The target is a pyridoxamine 5'-phosphate oxidase N-terminal domain-containing protein from Actinomycetota: MTEADIARAILDENSFMTLATADASGTPWACPVWFATEDYHTLYWVSPPSARHSRNLAARPTVSIVVFDSTVRPNEGQAVYLMATAAQVPEADLERELAVYSRVSVRAGLGEWGLERVSGDARLRLYRATVTEHYILDPESPVETRIPVSP

The starting binder is a nanobody, numbered sequentially along its chain: QVQLQESGGGLVQAGGSLRLSCAASGTIFNILSSGWYRQAPGKEREFVATIYRNGRTNYADSVKGRFTISRDNAKNTVYLQMNSLKPEDTAVYYCAVKAELSPGSPFSRRYWGQGTQVTVSS

A model of the two together, with the target as the first chain:
Amino acid sequence: MTEADIARAILDENSFMTLATADASGTPWACPVWFATEDYHTLYWVSPPSARHSRNLAARPTVSIVVFDSTVRPNEGQAVYLMATAAQVPEADLERELAVYSRVSVRAGLGEWGLERVSGDARLRLYRATVTEHYILDPESPVETRIPVSP
Amino acid sequence: QVQLQESGGGLVQAGGSLRLSCAASGTIFNILSSGWYRQAPGKEREFVATIYRNGRTNYADSVKGRFTISRDNAKNTVYLQMNSLKPEDTAVYYCAVKAELSPGSPFSRRYWGQGTQVTVSS
């Protein structure tokens, strides 16, 4: 398997990502969210805008993300690490980008998502992370070293 | 919760073909991937091929062009078509399925079959 194949496998085989956000003063906050992606470069989730991670992103859009399988043995660990900017999906893009989220949701057996669930007086909104850097753990290194990959 | 049953292994001459099947049964939620691994005597288990829920496939370099993974979602069955078999392909072949423990769960598990022997004679 190529390094890009490893990254794609991790993103395809794990349904949750952990967002590392920070407030304006730099206080960190970690939050797992269920996510959708089709291209491994734009990742989507839904959250209330009032959630702490949502408020952090409104003030500070830079986010770090990790995806991994916590059920493996310690010496079998692999992960995808991402640097991204994140924001609520603006109304102009919402219908198109929600379709991506909805397709992934349907494949997962969780149901369709229409605009009524993420706009107007709905509690939730659609968020996106636009990834600028992908990393995995170097499979050739005896020590933990992150290497860049292009999935 | 998930039981996997492999079939289709056996003895075959070099250059020949075999088709492995793996049927998944029990309580099955969202399957994230289905795949094949193999273990030859005295070696570690190694990756062979995987098919993901989105239809993307991945193969070990040693089998690319000779092996094809496919699935029948209605039957919860994954297949491995093995062509141009070599003595180096001799191993116990294991089916593996990664599935969520419940709908939308943050937790999933990889389930393993019992294995089926493939022996390629020269």

On the target, the site comprises helical residues Asp5, Arg8, Ala9, Asp12, Glu13, Arg107 and Ala108, strand residue Phe16, and loop residues Met1, Asn14, Ser15, Tyr40, Asp69, Thr71, Gly109 and Leu110. All structures and outcomes here are computed, not measured, and real binding may differ.

Each candidate is compared with the parent sequence, the best design up to that point. Swapped residues belong to the binder, and the residues they contact belong to the target.

## Candidate 1

The swaps are lysine 98 to asparagine, glutamate 100 to arginine and proline 106 to isoleucine, all in CDR3. Lys98 forms a salt bridge with Asp69, lies against Glu13 and hydrogen bonds to its backbone. Glu100 hydrogen bonds to Ser15, and Pro106 rests on Phe16.

The takeaway is that predicted binding deteriorates sharply. No reliable pose emerges. Short, neutral asparagine cannot replace the salt bridge, though any of the swaps could be responsible.

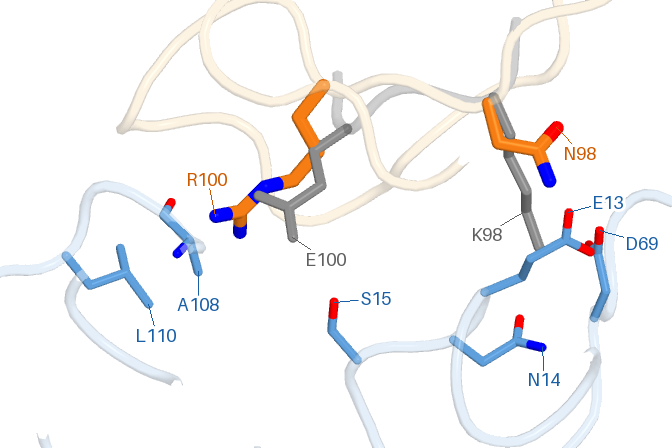
Lysine 98 to asparagine and glutamate 100 to arginine, overlaid on the parent pose near Glu13, Ser15 and Asp69, with old side chains gray, new ones orange and target residues blue. The close-ups each come from a single predicted structure, whose polar contacts are dashed; the text goes by what most predictions agree on, which may be fewer bonds.

## Candidate 2

This candidate changes tyrosine 52 to glutamine and proline 106 to aspartate. Tyr52, in CDR2, covers Ala9, Asp12 and Glu13, while Pro106 meets Phe16.

Predicted affinity goes far down, and the binder's placement becomes uncertain. Losing a broad ring against the helix and offering a charge to an aromatic partner may both hurt.

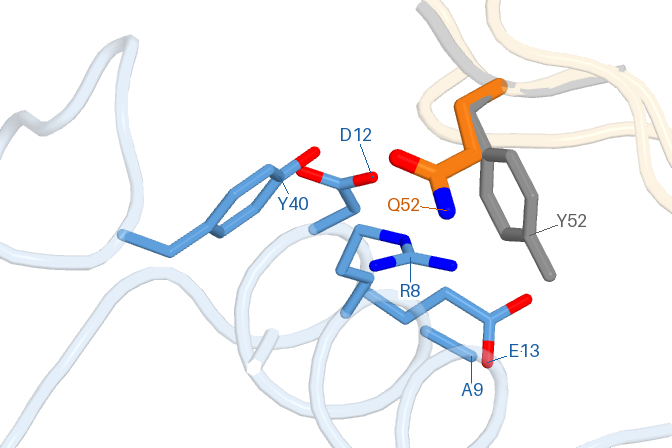
Tyrosine 52 to glutamine, overlaid on the parent pose near Ala9, Asp12 and Glu13.

## Candidate 3

Asparagine 30 to isoleucine accompanies proline 106 to tryptophan. Asn30, in CDR1, touches Ala108, and Pro106 touches Phe16.

Modelled affinity shows a steep decline from the parent sequence, with no dependable binding geometry. Both replacements are hydrophobic, but isoleucine gives up a polar group and tryptophan may be too large.

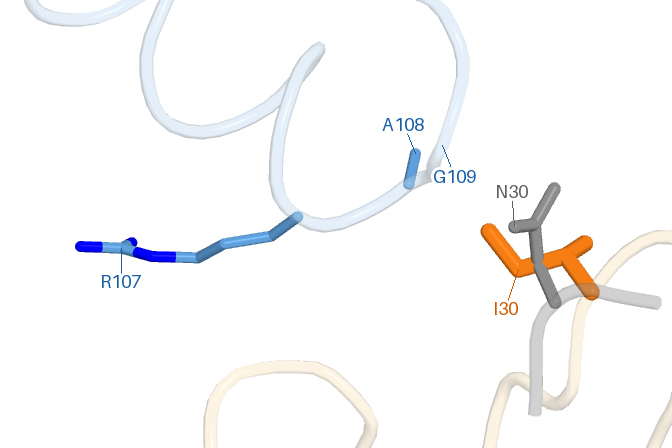
Asparagine 30 to isoleucine, near Arg107, Ala108 and Gly109.

## Candidate 4

The swaps are leucine 32 to serine, asparagine 54 to phenylalanine and arginine 56 to isoleucine. Leu32 leans on Glu13, and Asn54 hydrogen bonds to Asp12 and Tyr40. Arg56 forms a salt bridge with Asp12, hydrogen bonds to Tyr40 and lies against Arg8 despite their like charges.

On this prediction, binding would be much weaker. The complex is poorly defined, plausibly because neither new CDR2 side chain can hydrogen bond to Asp12 or Tyr40.

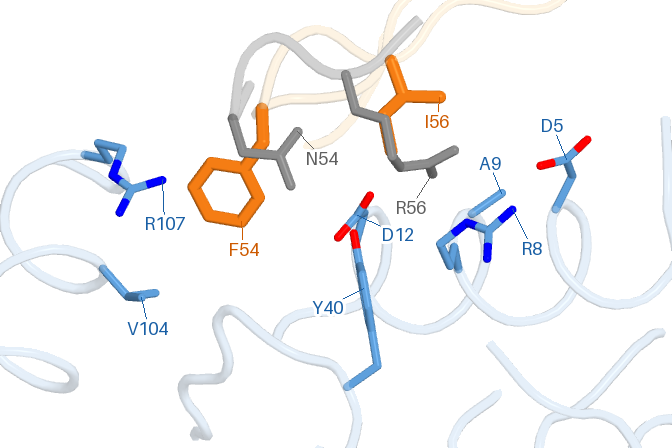
Asparagine 54 to phenylalanine and arginine 56 to isoleucine, near Arg8, Asp12 and Tyr40.

## Candidate 5

Asparagine 30 to glycine comes with asparagine 54 to isoleucine. The old residues touch Ala108 and hydrogen bond to Asp12 and Tyr40, respectively.

Against the target, this is a large predicted regression, and the pose is unresolved. Keeping Arg56 is not enough here. The missing amide at 54 or a looser CDR1 backbone could explain the loss.

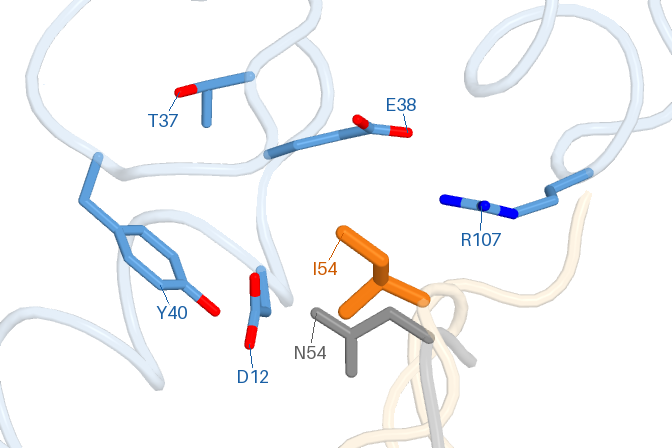
Asparagine 54 to isoleucine, near Asp12, Tyr40 and Arg107.

## Candidate 6

Here the swaps are serine 33 to arginine and serine 108 to lysine. Ser33 sits against Glu13 and hydrogen bonds to it, while Ser108 grazes Glu13 and Thr71.

Computed binding deteriorates severely, leaving no trustworthy arrangement. Positive charges look complementary to Glu13, but long side chains may not fit where serines do.

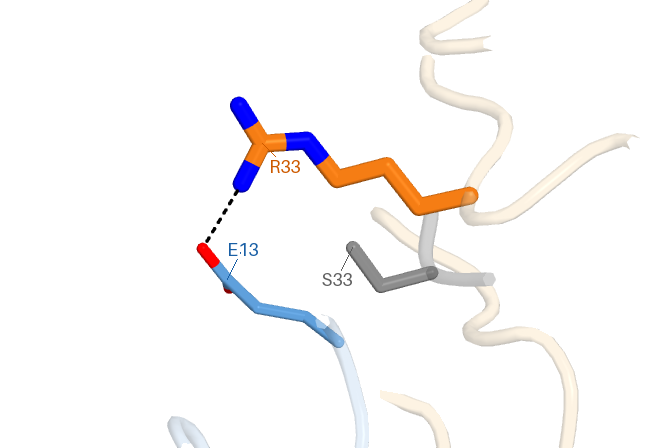
Serine 33 to arginine, beside Glu13.

## Candidate 7

This candidate combines leucine 32 to tryptophan, asparagine 54 to proline and arginine 110 to lysine. Leu32 contacts Glu13, Asn54 bonds to Asp12 and Tyr40, and Arg110 forms a salt bridge with Glu13.

Expected affinity drops a long way, and docking is uncertain. Lysine preserves the charge, so added bulk at 32 and lost hydrogen bonds at 54 are the more obvious suspects.

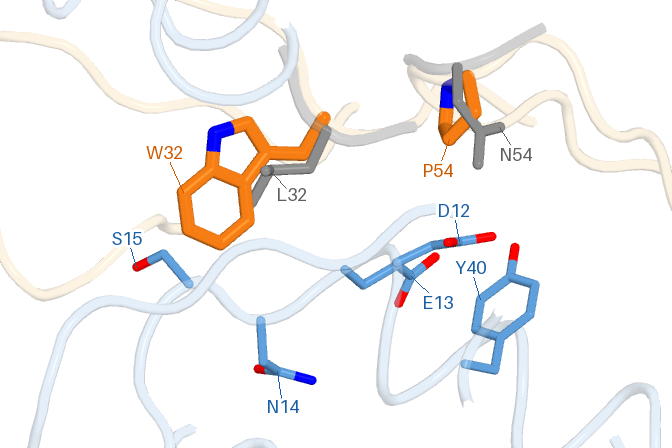
Leucine 32 to tryptophan and asparagine 54 to proline, near Asp12, Glu13 and Tyr40.

## Candidate 8

The swaps are asparagine 30 to glutamate, serine 33 to phenylalanine and serine 105 to arginine. Asn30 meets Ala108, Ser33 hydrogen bonds to Glu13, and Ser105 brushes Phe16.

Predicted affinity falls well below that of the parent sequence, with no settled pose. All three side chains grow, and phenylalanine may crowd Glu13 while denying it a hydrogen bond.

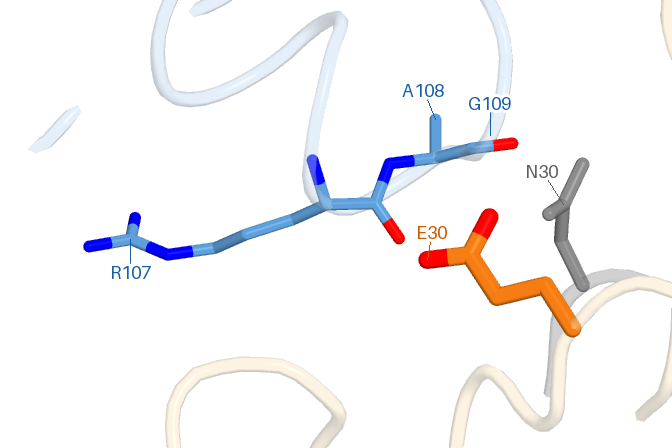
Asparagine 30 to glutamate, overlaid on the parent pose near Arg107, Ala108 and Gly109.

## Candidate 9

Asparagine 30 to aspartate is paired with serine 33 to leucine. The old residues contact Ala108 and Glu13, respectively.

The prediction makes binding far weaker and cannot place the binder reliably. Position 33 again loses its small hydroxyl side chain, although the new charge at 30 may also contribute.

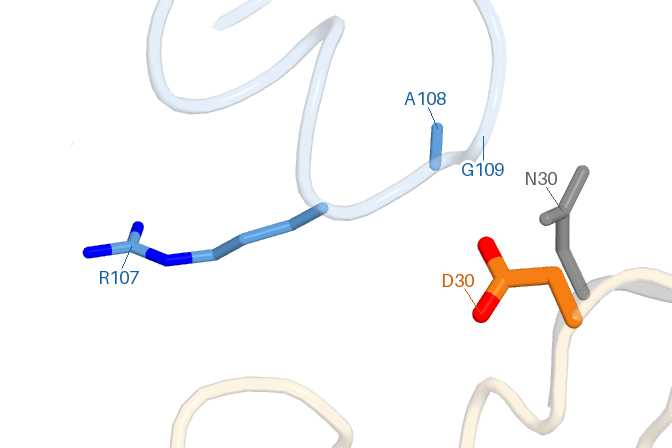
Asparagine 30 to aspartate, overlaid on the parent pose near Arg107, Ala108 and Gly109.

## Candidate 10

This candidate carries asparagine 58 to histidine, proline 106 to leucine and serine 108 to aspartate. Asn58, in CDR2, lies against Met1 and Asp5. Pro106 rests on Phe16, and Ser108 skims Glu13 and Thr71.

The computed result is a major regression with an ill-defined interface. Aspartate could repel Glu13, and leucine lacks proline's hold on the loop backbone.

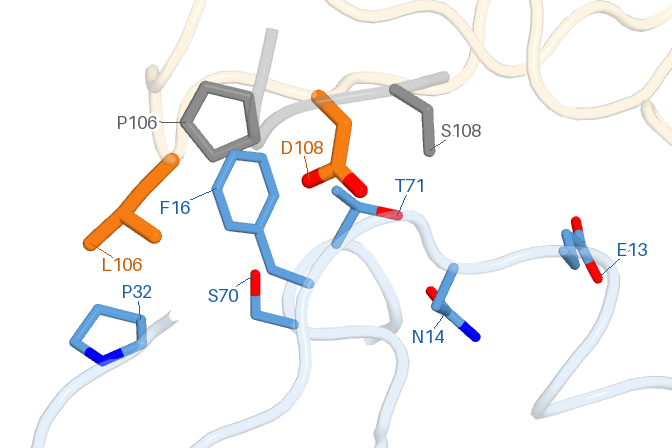
Serine 108 to aspartate and proline 106 to leucine, near Glu13, Phe16 and Thr71.

## Candidate 11

The swaps are leucine 32 to tyrosine, asparagine 58 to arginine and glycine 104 to leucine. Leu32 touches Glu13, Asn58 touches Met1 and Asp5, and Gly104 just reaches Phe16.

The takeaway is a heavy loss of predicted binding. No convincing pose appears. Every swap adds bulk, so crowding is a reasonable guess.

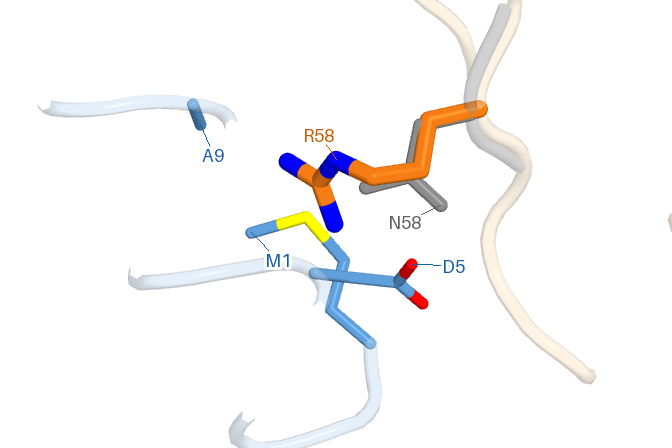
Asparagine 58 to arginine, overlaid on the parent pose near Met1, Asp5 and Ala9.

## Candidate 12

Asparagine 58 to arginine now accompanies alanine 99 to serine. Asn58 contacts Met1 and Asp5, while Ala99 has no consistent target contact.

Modelled affinity goes sharply down, and the binding mode is unclear. Arginine might be too long here despite a possible attraction to Asp5, but serine could also disturb CDR3.

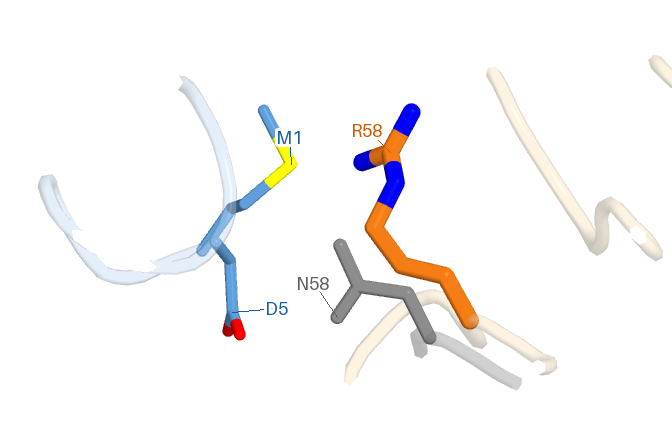
Asparagine 58 to arginine, beside Met1 and Asp5.

## Candidate 13

The swaps are asparagine 58 to proline and glutamate 100 to serine. Asn58 adjoins Met1 and Asp5, and Glu100 hydrogen bonds to Ser15.

Expected affinity declines greatly from the parent sequence, without a credible pose. Proline may distort the backbone at 58, and serine may not reach Ser15.

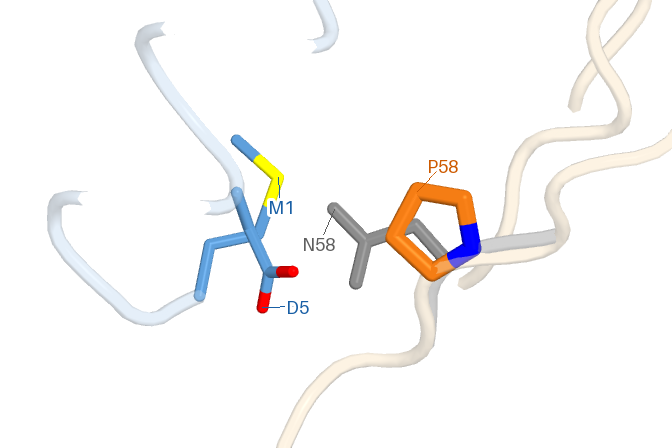
Asparagine 58 to proline, overlaid on the parent pose near Met1 and Asp5.

## Candidate 14

Isoleucine 31 to proline comes with asparagine 58 to aspartate. Ile31, in CDR1, makes no lasting target contact, and Asn58 lies against Met1 and Asp5.

On this prediction, binding would be stronger, and both swaps enter the parent sequence. Pro31 also stays off the target. Asp58 keeps the Met1 contact but sits near the like charge of Asp5, so the contacts do not explain the gain. Proline may stiffen CDR1, while aspartate preserves asparagine's shape, unlike the other replacements at 58.

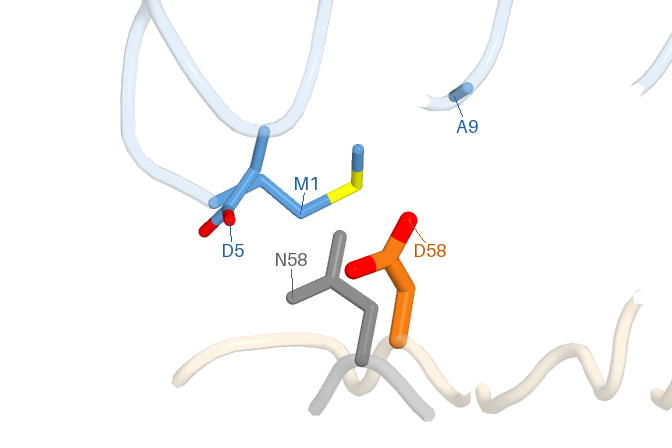
Asparagine 58 to aspartate, near Met1, Asp5 and Ala9.

## Candidate 15

This candidate changes asparagine 54 to alanine and lysine 98 to serine. In the current parent sequence, Asn54 hydrogen bonds to Asp12. Lys98 holds Asp69 and Glu13 as before and also hydrogen bonds to Asn14.

Against the target, this is a severe predicted regression. The binder has no clear position, probably because polar anchors are cut from two loops at once.

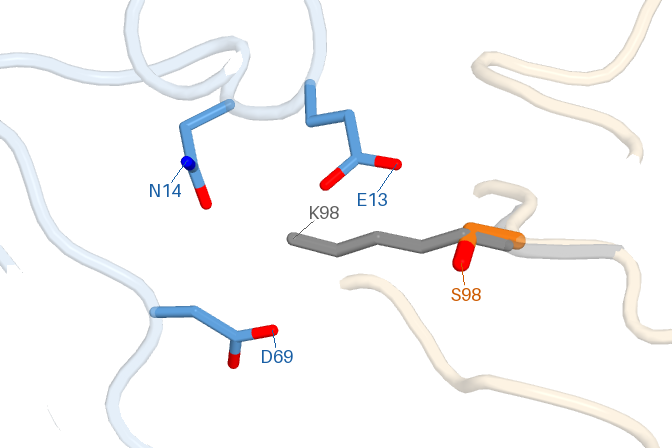
Lysine 98 to serine, overlaid on the parent pose near Glu13, Asn14 and Asp69.

## Candidate 16

The swaps are leucine 32 to threonine and proline 106 to glycine. Leu32 rests on Glu13, and Pro106 on Phe16.

Computed binding deteriorates markedly, and the pose is unreliable. Both swaps remove nonpolar surface, and glycine may loosen CDR3. Larger and smaller replacements have now fared alike at both positions, hinting at specific shape requirements.

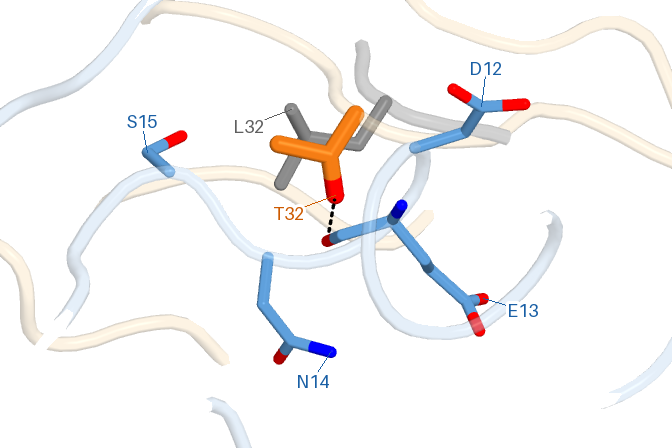
Leucine 32 to threonine, near Asp12, Glu13, Asn14 and Ser15.

## Candidate 17

This candidate combines isoleucine 28 to leucine, phenylalanine 29 to tyrosine and glycine 104 to alanine. Neither CDR1 residue holds a target contact, and Gly104 lightly brushes Phe16 and Leu110.

Predicted affinity goes up, and all three swaps carry forward. None of the new residues touches the target consistently, so any benefit is presumably indirect. Alanine might restrain CDR3 without the bulk of the earlier leucine, but its share is unknown.

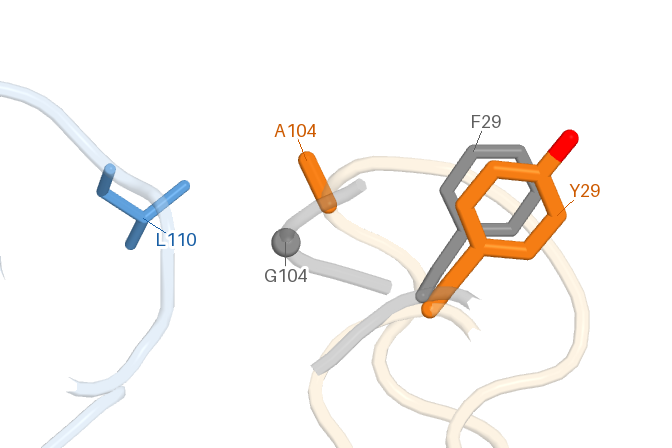
Glycine 104 to alanine and phenylalanine 29 to tyrosine, shown with Leu110.

## Candidate 18

Asparagine 30 to serine is paired with glutamate 100 to aspartate. Asn30 touches Ala108 and by now also hydrogen bonds to Ser15, as does Glu100.

Modelled affinity improves on the parent sequence, and both swaps are kept. Ser30 retains Ala108 and trades Ser15 for a hydrogen bond to the Arg107 backbone. Asp100 still bonds to Ser15. A small hydroxyl may suit 30 better than the nonpolar or acidic alternatives, and a shorter acid at 100 has less flexibility to lose on binding. Their contributions cannot be separated.

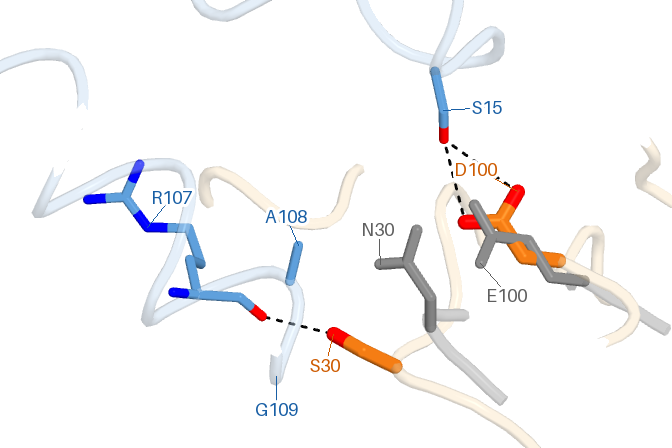
Asparagine 30 to serine and glutamate 100 to aspartate, near Ser15, Arg107 and Ala108.

## The resulting design

Candidate 18 is the best overall: QVQLQESGGGLVQAGGSLRLSCAASGTLYSPLSSGWYRQAPGKEREFVATIYRNGRTDYADSVKGRFTISRDNAKNTVYLQMNSLKPEDTAVYYCAVKADLSPASPFSRRYWGQGTQVTVSS

It carries Leu28, Tyr29, Ser30, Pro31, Asp58, Asp100 and Ala104. Its interface is confidently modelled, and its predicted binding is far better than the starting nanobody's.

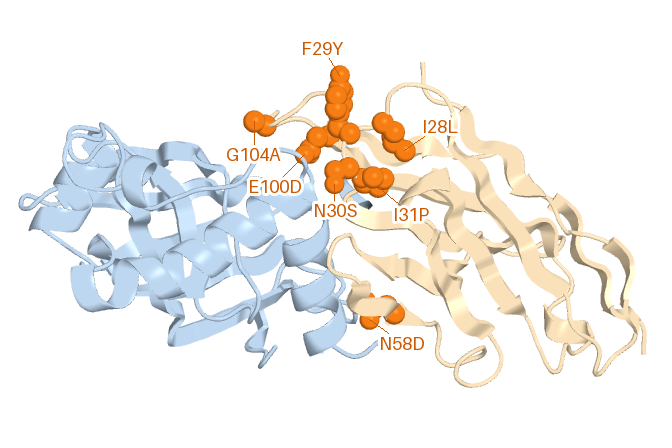
The final complex, with the target pale blue, the binder pale orange and side chains that differ from the start as orange spheres.

## What this target wants

The predictions favor keeping the network around the target's Asp12 and Glu13. On the binder, Tyr52 supplies a ring across both, and Asn54 and Arg56 supply hydrogen bond donors for Asp12 and Tyr40. Glu13 is met by nonpolar Leu32, the small hydroxyl of Ser33 and positive Arg110, while Lys98 links its backbone to Asn14 and Asp69.

Around that core, they favor binder Pro106 against target Phe16, a small polar residue at 30 alongside Arg53 against target Arg107 and Ala108, a short acid at 100 for target Ser15, and an asparagine-sized residue at 58 that joins Phe47 against target Met1.

They disfavor bulk at 33, resizing 32, replacing Pro106, stripping polar groups from 54, 56 or 98, and adding long positive side chains merely because a target acid is nearby. Every candidate carries several swaps, so these preferences are inferences. The predicted gains come from near-matches at the interface edge and from loop changes that leave the central contacts in place.